The binder covers a largely hydrophobic stretch of β-sheet, with its neighboring loops and helices, on a P-II family nitrogen regulator from Acholeplasmataceae. All structures and binding outcomes here come from computation, not measurement.

Target sequence: MKKANAQLIVVICNYDYVDDVMEVAKKVGARGGTIVHGRGTMTKETKKFFGITIQPEKGLLMILANQEQQEKIMKAINDEKGLTTEAHAISFCLPVEDYRGLNL

The starting design is an 85-residue minibinder: DTIEAARAFAIALLAYQDLLVKEIEKGGDKEKIMSKLVTYYRQLKKYAKKYGINVKSVYNIMIQLAKAAGFSEEEIKEFKKLLNQ

Backbone model:
Amino acid sequence: MKKANAQLIVVICNYDYVDDVMEVAKKVGARGGTIVHGRGTMTKETKKFFGITIQPEKGLLMILANQEQQEKIMKAINDEKGLTTEAHAISFCLPVEDYRGLNL
Amino acid sequence: DTIEAARAFAIALLAYQDLLVKEIEKGGDKEKIMSKLVTYYRQLKKYAKKYGINVKSVYNIMIQLAKAAGFSEEEIKEFKKLLNQ
């Protein structure tokens, strides 16, 4: 995997389905076991920015992948665990310039 | 940093999703819901640019939100036209 092409996939889903979503990602190429459990924790500053209460039961997954894997992983998650399923998974990505601390 | 940017955007996305659900629960018609989705897209795009989030990801999320809201294929085509303006 090239360092310059690394993408961080961020998945938000219902907390109880975090492991199920990760299994979908693994089936389509999320190898290496780089899973970062995020916390969808509501903070005072976040509530101030949006003026609403964010549900604390969401889980946050972070998956590091190359660009080709990123497209496959996000499509599979959306298709199998998307908003029409109990997992309510949605995802976005961003490029990673320095991923040494993310265990890729 | 990258992780904080991702968390900030995730929180923004969840907030707009919650607002959408509340509008649907109030019985908002599809025209009103579509208008709100366009507004949410514009704001989320600004946040995505601020945090370095891939804007195509935001576009795709908006399409998934519209599908989850029950829009037909024809309504999705119209929505895509609005997002691409």

At the outset, the binder's first helix lies across target Ile12, Met62, Ile90, Phe92 and Leu94. A binder loop meets the target strand around Cys93, and the third helix runs from there to target Leu83. Each variant is made from, and compared with, the best design so far, called the incumbent.

The first replacement is A6L, and predicted binding worsens. In the first helix, Ala6 only grazes target Val10, Met62, Phe92 and Leu94. Leucine presses against Phe92 and Leu94, but the binder shifts, its Thr2 leaving Leu94 and its Ala10 leaving Phe92. The larger side chain seems to fit only at its neighbors' expense.

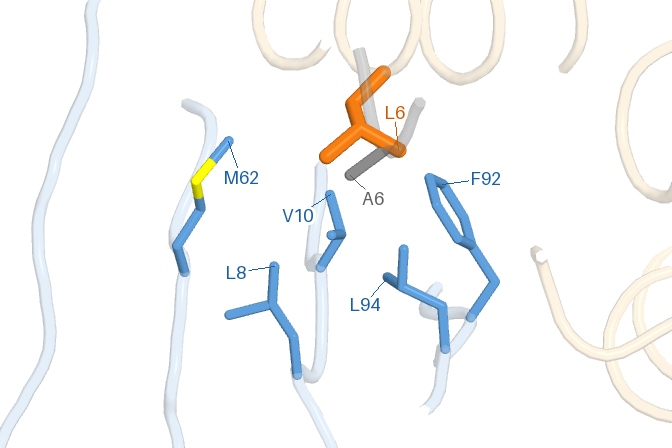
A6L, with the old side chain gray, the new one orange, and target Leu8, Val10, Met62, Phe92 and Leu94 blue. Dashes in these pictures mark polar contacts in a single prediction; only those that persist from model to model count as bonds in the text.

The predicted affinity with L13K falls far below the incumbent's. Leu13, in the first helix, rests on target Ile90 and Phe92, and with lysine no reliable bound arrangement emerges. The cost of burying a charge against these nonpolar residues is a likely cause.

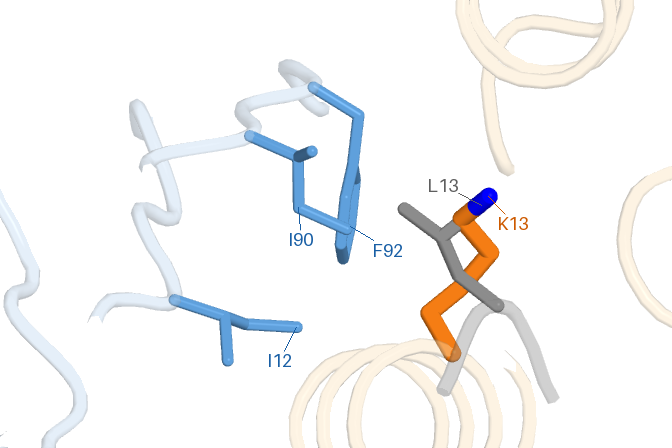
L13K beside target Ile12, Ile90 and Phe92.

The effect of I53V on modelled binding is favorable. This loop residue contacts target Phe92 and Leu94 before and after, while binder Leu14 gains a contact with target Met42. Valine keeps the branched hydrophobic shape with one carbon fewer, which may let the binder settle more comfortably. The variant becomes the incumbent.

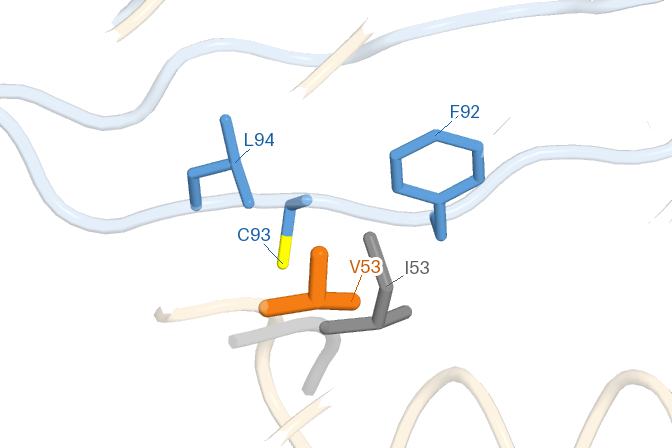
I53V beside target Phe92, Cys93 and Leu94.

With L14F, computed binding is severely impaired. Leu14 reaches from the first helix to target Ile12, Met42 and Lys58. Phenylalanine keeps Ile12 but trades the other two for Ile54, and binder Ile61 loses target Phe92. The rigid ring may suit this site poorly enough to disturb packing farther away.

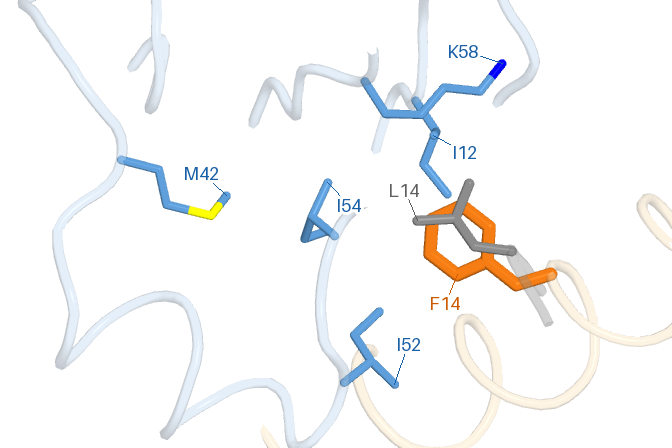
L14F among target Ile12, Met42, Ile52, Ile54 and Lys58.

The I63V variant is a weaker predicted binder than the incumbent. Neither residue at this third-helix position makes lasting contact with the target, and the first helix even gains contacts with target Thr46, Phe50 and Ile54. The contacts do not explain the loss.

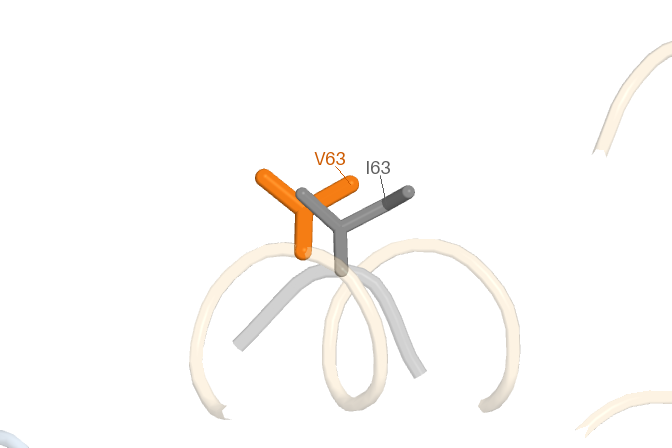
I63V, with no target residue near enough to draw.

Next is I61V, and predicted binding worsens sharply. Ile61, in the third helix, lies against target Ser91 and Phe92, whereas the valine variant cannot be placed on the target with confidence. A shorter side chain may weaken packing that this incumbent depends on.

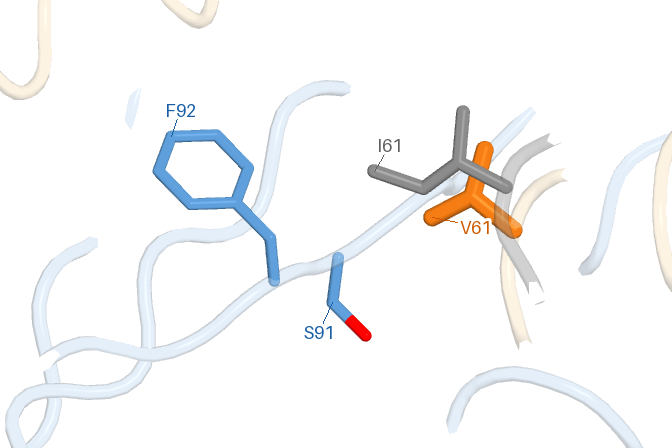
I61V beside target Ser91 and Phe92.

The affinity expected with S57G trails the incumbent's by a wide margin. Ser57, in the third helix, touches target Phe92 and hydrogen-bonds to the backbone of Cys93. With glycine, the binder's placement becomes uncertain. Losing the hydroxyl and making the helix more flexible could both contribute.

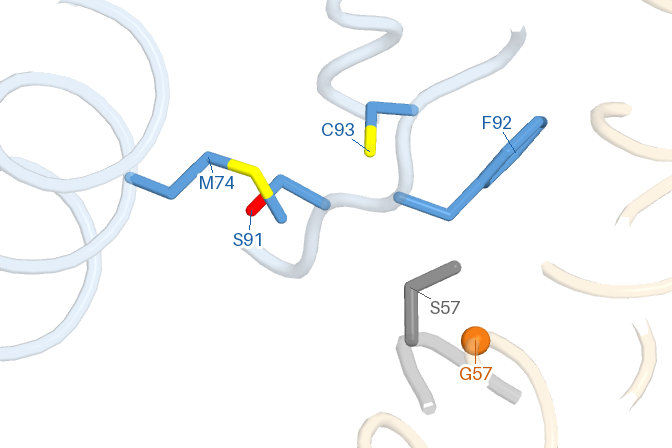
S57G beside target Met74, Ser91, Phe92 and Cys93.

The effect of L13M on computed binding is strongly detrimental. Leucine spans target Ile90 and Phe92, but methionine holds only Ile90. Taken with the lysine result, this suggests that the site needs leucine's branched shape as well as its hydrophobicity.

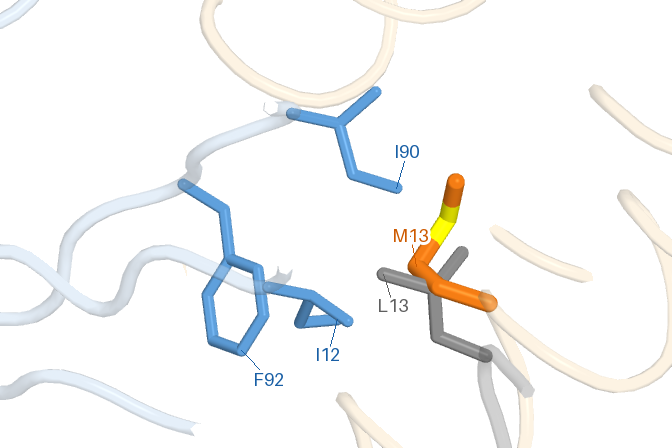
L13M beside target Ile12, Ile90 and Phe92.

With I3Y, predicted binding is roughly preserved. Near the start of the first helix, tyrosine keeps isoleucine's contact with target Met62 and exchanges Leu102 for Leu8. Binder Arg7 also forms a salt bridge with target Glu45, and binder Asp18 meets target Ile52. There appears to be room for a ring, but no net benefit, so Ile3 stays.

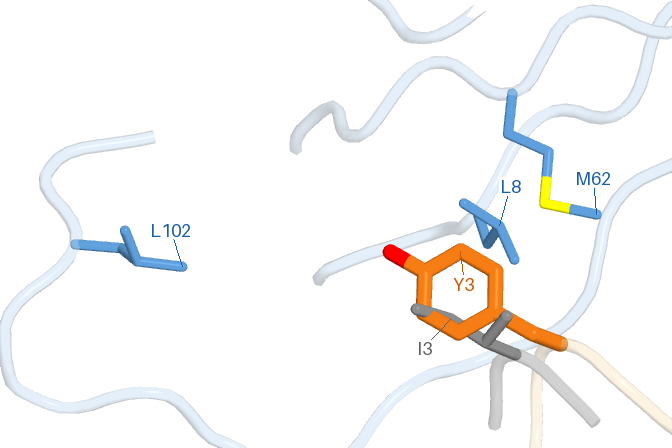
I3Y beside target Leu8, Met62 and Leu102.

The A6W variant is a far weaker predicted binder than the incumbent. Ala6 sits just within reach of target Leu8, Val10, Met62, Phe92 and Leu94, and tryptophan yields no dependable complex. As with leucine, the likely trouble is too much bulk where the helix passes close to the sheet.

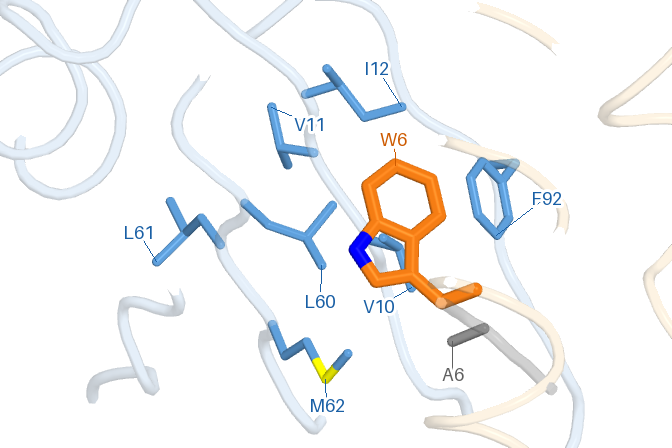
A6W laid onto the earlier design's pose, near target Val10, Ile12, Leu60, Met62 and Phe92.

The next replacement is T2V, and predicted binding improves. At the start of the first helix, Thr2 only brushes target Leu8, Leu94 and Leu102. Valine settles against Leu8 and Leu94, although binder Ile3 loses Leu102. Exchanging a hydroxyl for a methyl at nearly the same size probably suits this leucine-rich patch. The new incumbent carries T2V and I53V.

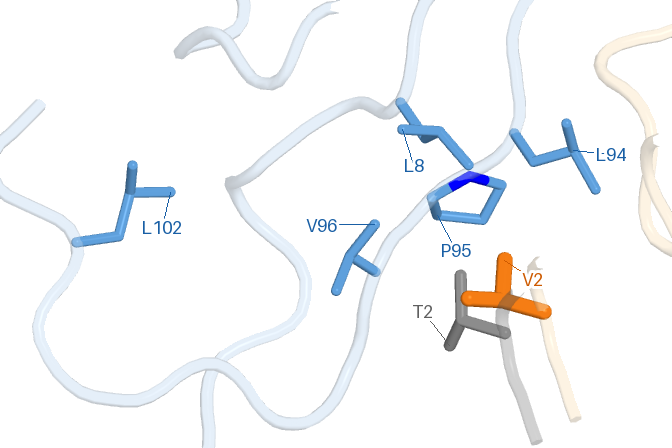
T2V among target Leu8, Leu94, Pro95, Val96 and Leu102.

The modelled affinity with I11K about equals the incumbent's. Ile11, in the first helix, skims target Met42, whereas lysine lies against Thr41. Elsewhere, binder Val2 reaches target Leu102, binder Gln17 hydrogen-bonds to target His88, and binder Asp18 forms a salt bridge with target Lys47. The position seems peripheral enough to accept a charge, but the replacement is not kept.

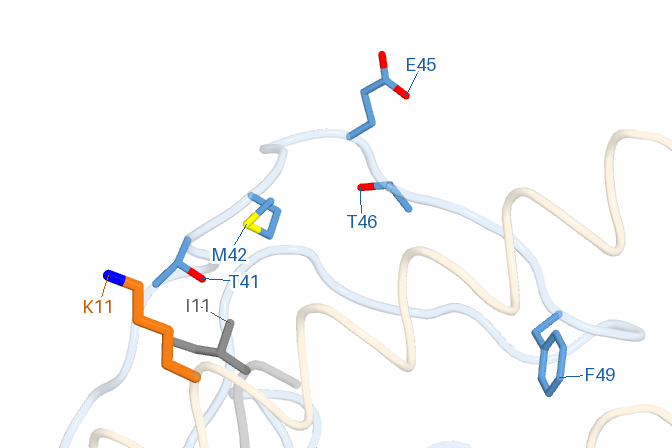
I11K near target Thr41, Met42, Glu45, Thr46 and Phe49.

The effect of R7I on predicted binding is detrimental. From the first helix, Arg7 lightly touches target Val36, Leu60 and Met62, while isoleucine retains only a glancing contact with Met62. Arginine's reach or charge may help, though such faint contacts leave the reason uncertain.

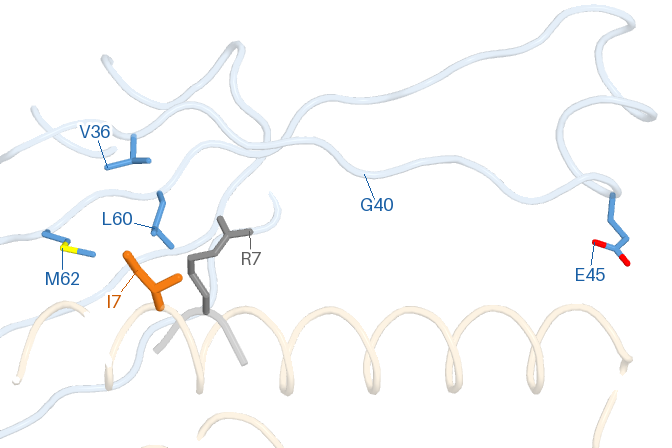
R7I near target Val36, Gly40, Glu45, Leu60 and Met62.

With F9Y, modelled binding is greatly impaired. Phe9, in the first helix, sits against target Phe92, and the tyrosine variant finds no convincing way to dock. The only addition is a hydroxyl, which may lack space or a hydrogen-bond partner.

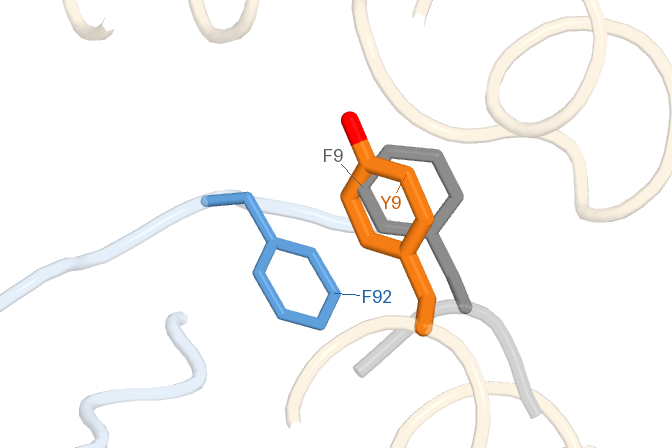
F9Y beside target Phe92.

The F9L variant is expected to bind far more weakly than the incumbent. Leucine removes the ring that meets target Phe92, and the complex is again poorly defined. Together, the two replacements suggest a need for a side chain both aromatic and nonpolar.

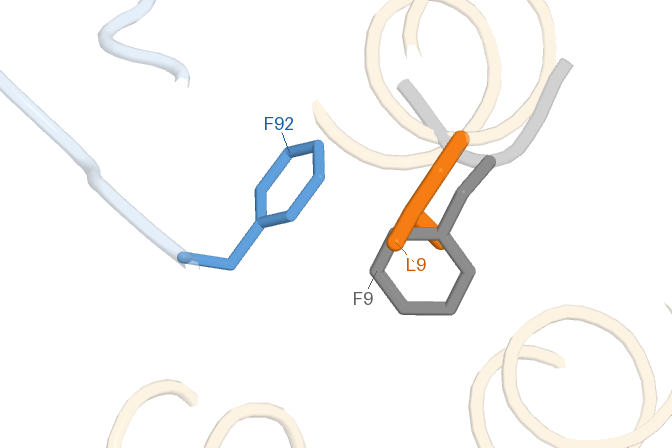
F9L beside target Phe92.

I61V is now tried on the incumbent carrying Val2, and predicted binding roughly holds. Valine gives up target Phe92 and only grazes Ser91, while binder Val2 loses target Leu8 and binder Val53 loses target Leu94. New contacts from binder Ala12, Tyr16 and Leu19 to target Phe49, Phe50 and Ile52, respectively, may compensate. Only T2V separates this from the earlier I61V variant, so the cost of shortening Ile61 may depend on context, or reflect uncertainty in the predictions. Ile61 stays.

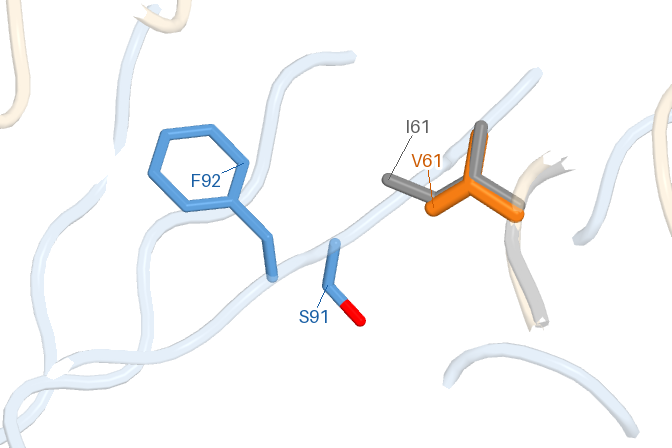
I61V beside target Ser91 and Phe92.

The computed affinity with I3V is close to the incumbent's. Both residues contact target Met62, as tyrosine does, so this contact apparently tolerates a range of sizes. The incumbent is unchanged.

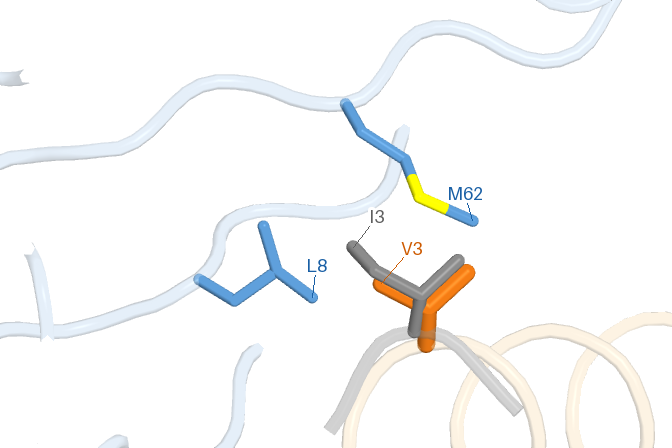
I3V beside target Leu8 and Met62.

The effect of V2I on predicted binding is about neutral. Isoleucine keeps valine's contacts with target Leu8 and Leu94 and adds Val96. Valine may already capture most of what this patch offers, and it is retained.

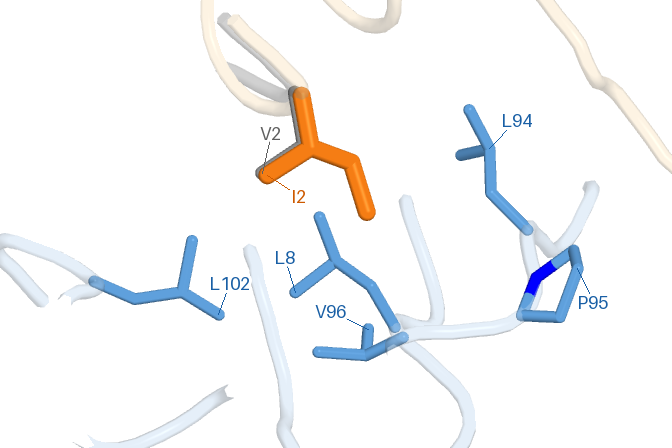
V2I among target Leu8, Leu94, Pro95, Val96 and Leu102.

The best design overall carries T2V and I53V. It is predicted to bind far better than the starting design, and its interface is modelled with confidence.

Final sequence: DVIEAARAFAIALLAYQDLLVKEIEKGGDKEKIMSKLVTYYRQLKKYAKKYGVNVKSVYNIMIQLAKAAGFSEEEIKEFKKLLNQ

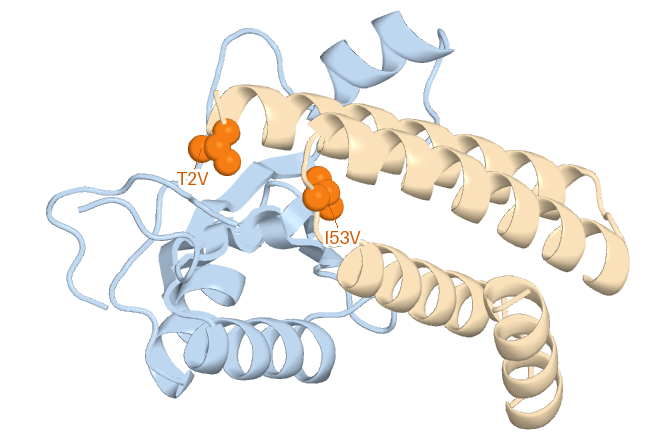
The final complex, with the target pale blue, the binder pale orange, and the side chains changed by T2V and I53V as orange spheres.

The predictions favor a closely fitted hydrophobic surface around target Phe92, supplied by binder Phe9, Ala10, Leu13, Val53 and Ile61. They prefer phenylalanine at position 9, leucine at 13 and valine over isoleucine at 53, with isoleucine the safer choice at 61. Alongside this core, binder Ser57 and the backbone of Asn54 hydrogen-bond to the backbone of target Cys93. Binder position 14 does better with leucine than phenylalanine against target Ile12, and position 2 wants valine or isoleucine against target Leu8 and Leu94. Binder Leu65 and Ala68 cover target Leu83, though they, like Ala10 and Asn54, remain untested.

Binder positions 3 and 11 accept the replacements tried, with no predicted gain even when new contacts appear. The predictions argue against bulk at 6, tyrosine or leucine at 9, lysine or methionine at 13 and glycine at 57, and, for less clear reasons, against isoleucine at 7 and valine at 63. On this surface they favor small adjustments to nonpolar side-chain fit that leave the packing around target Phe92 intact.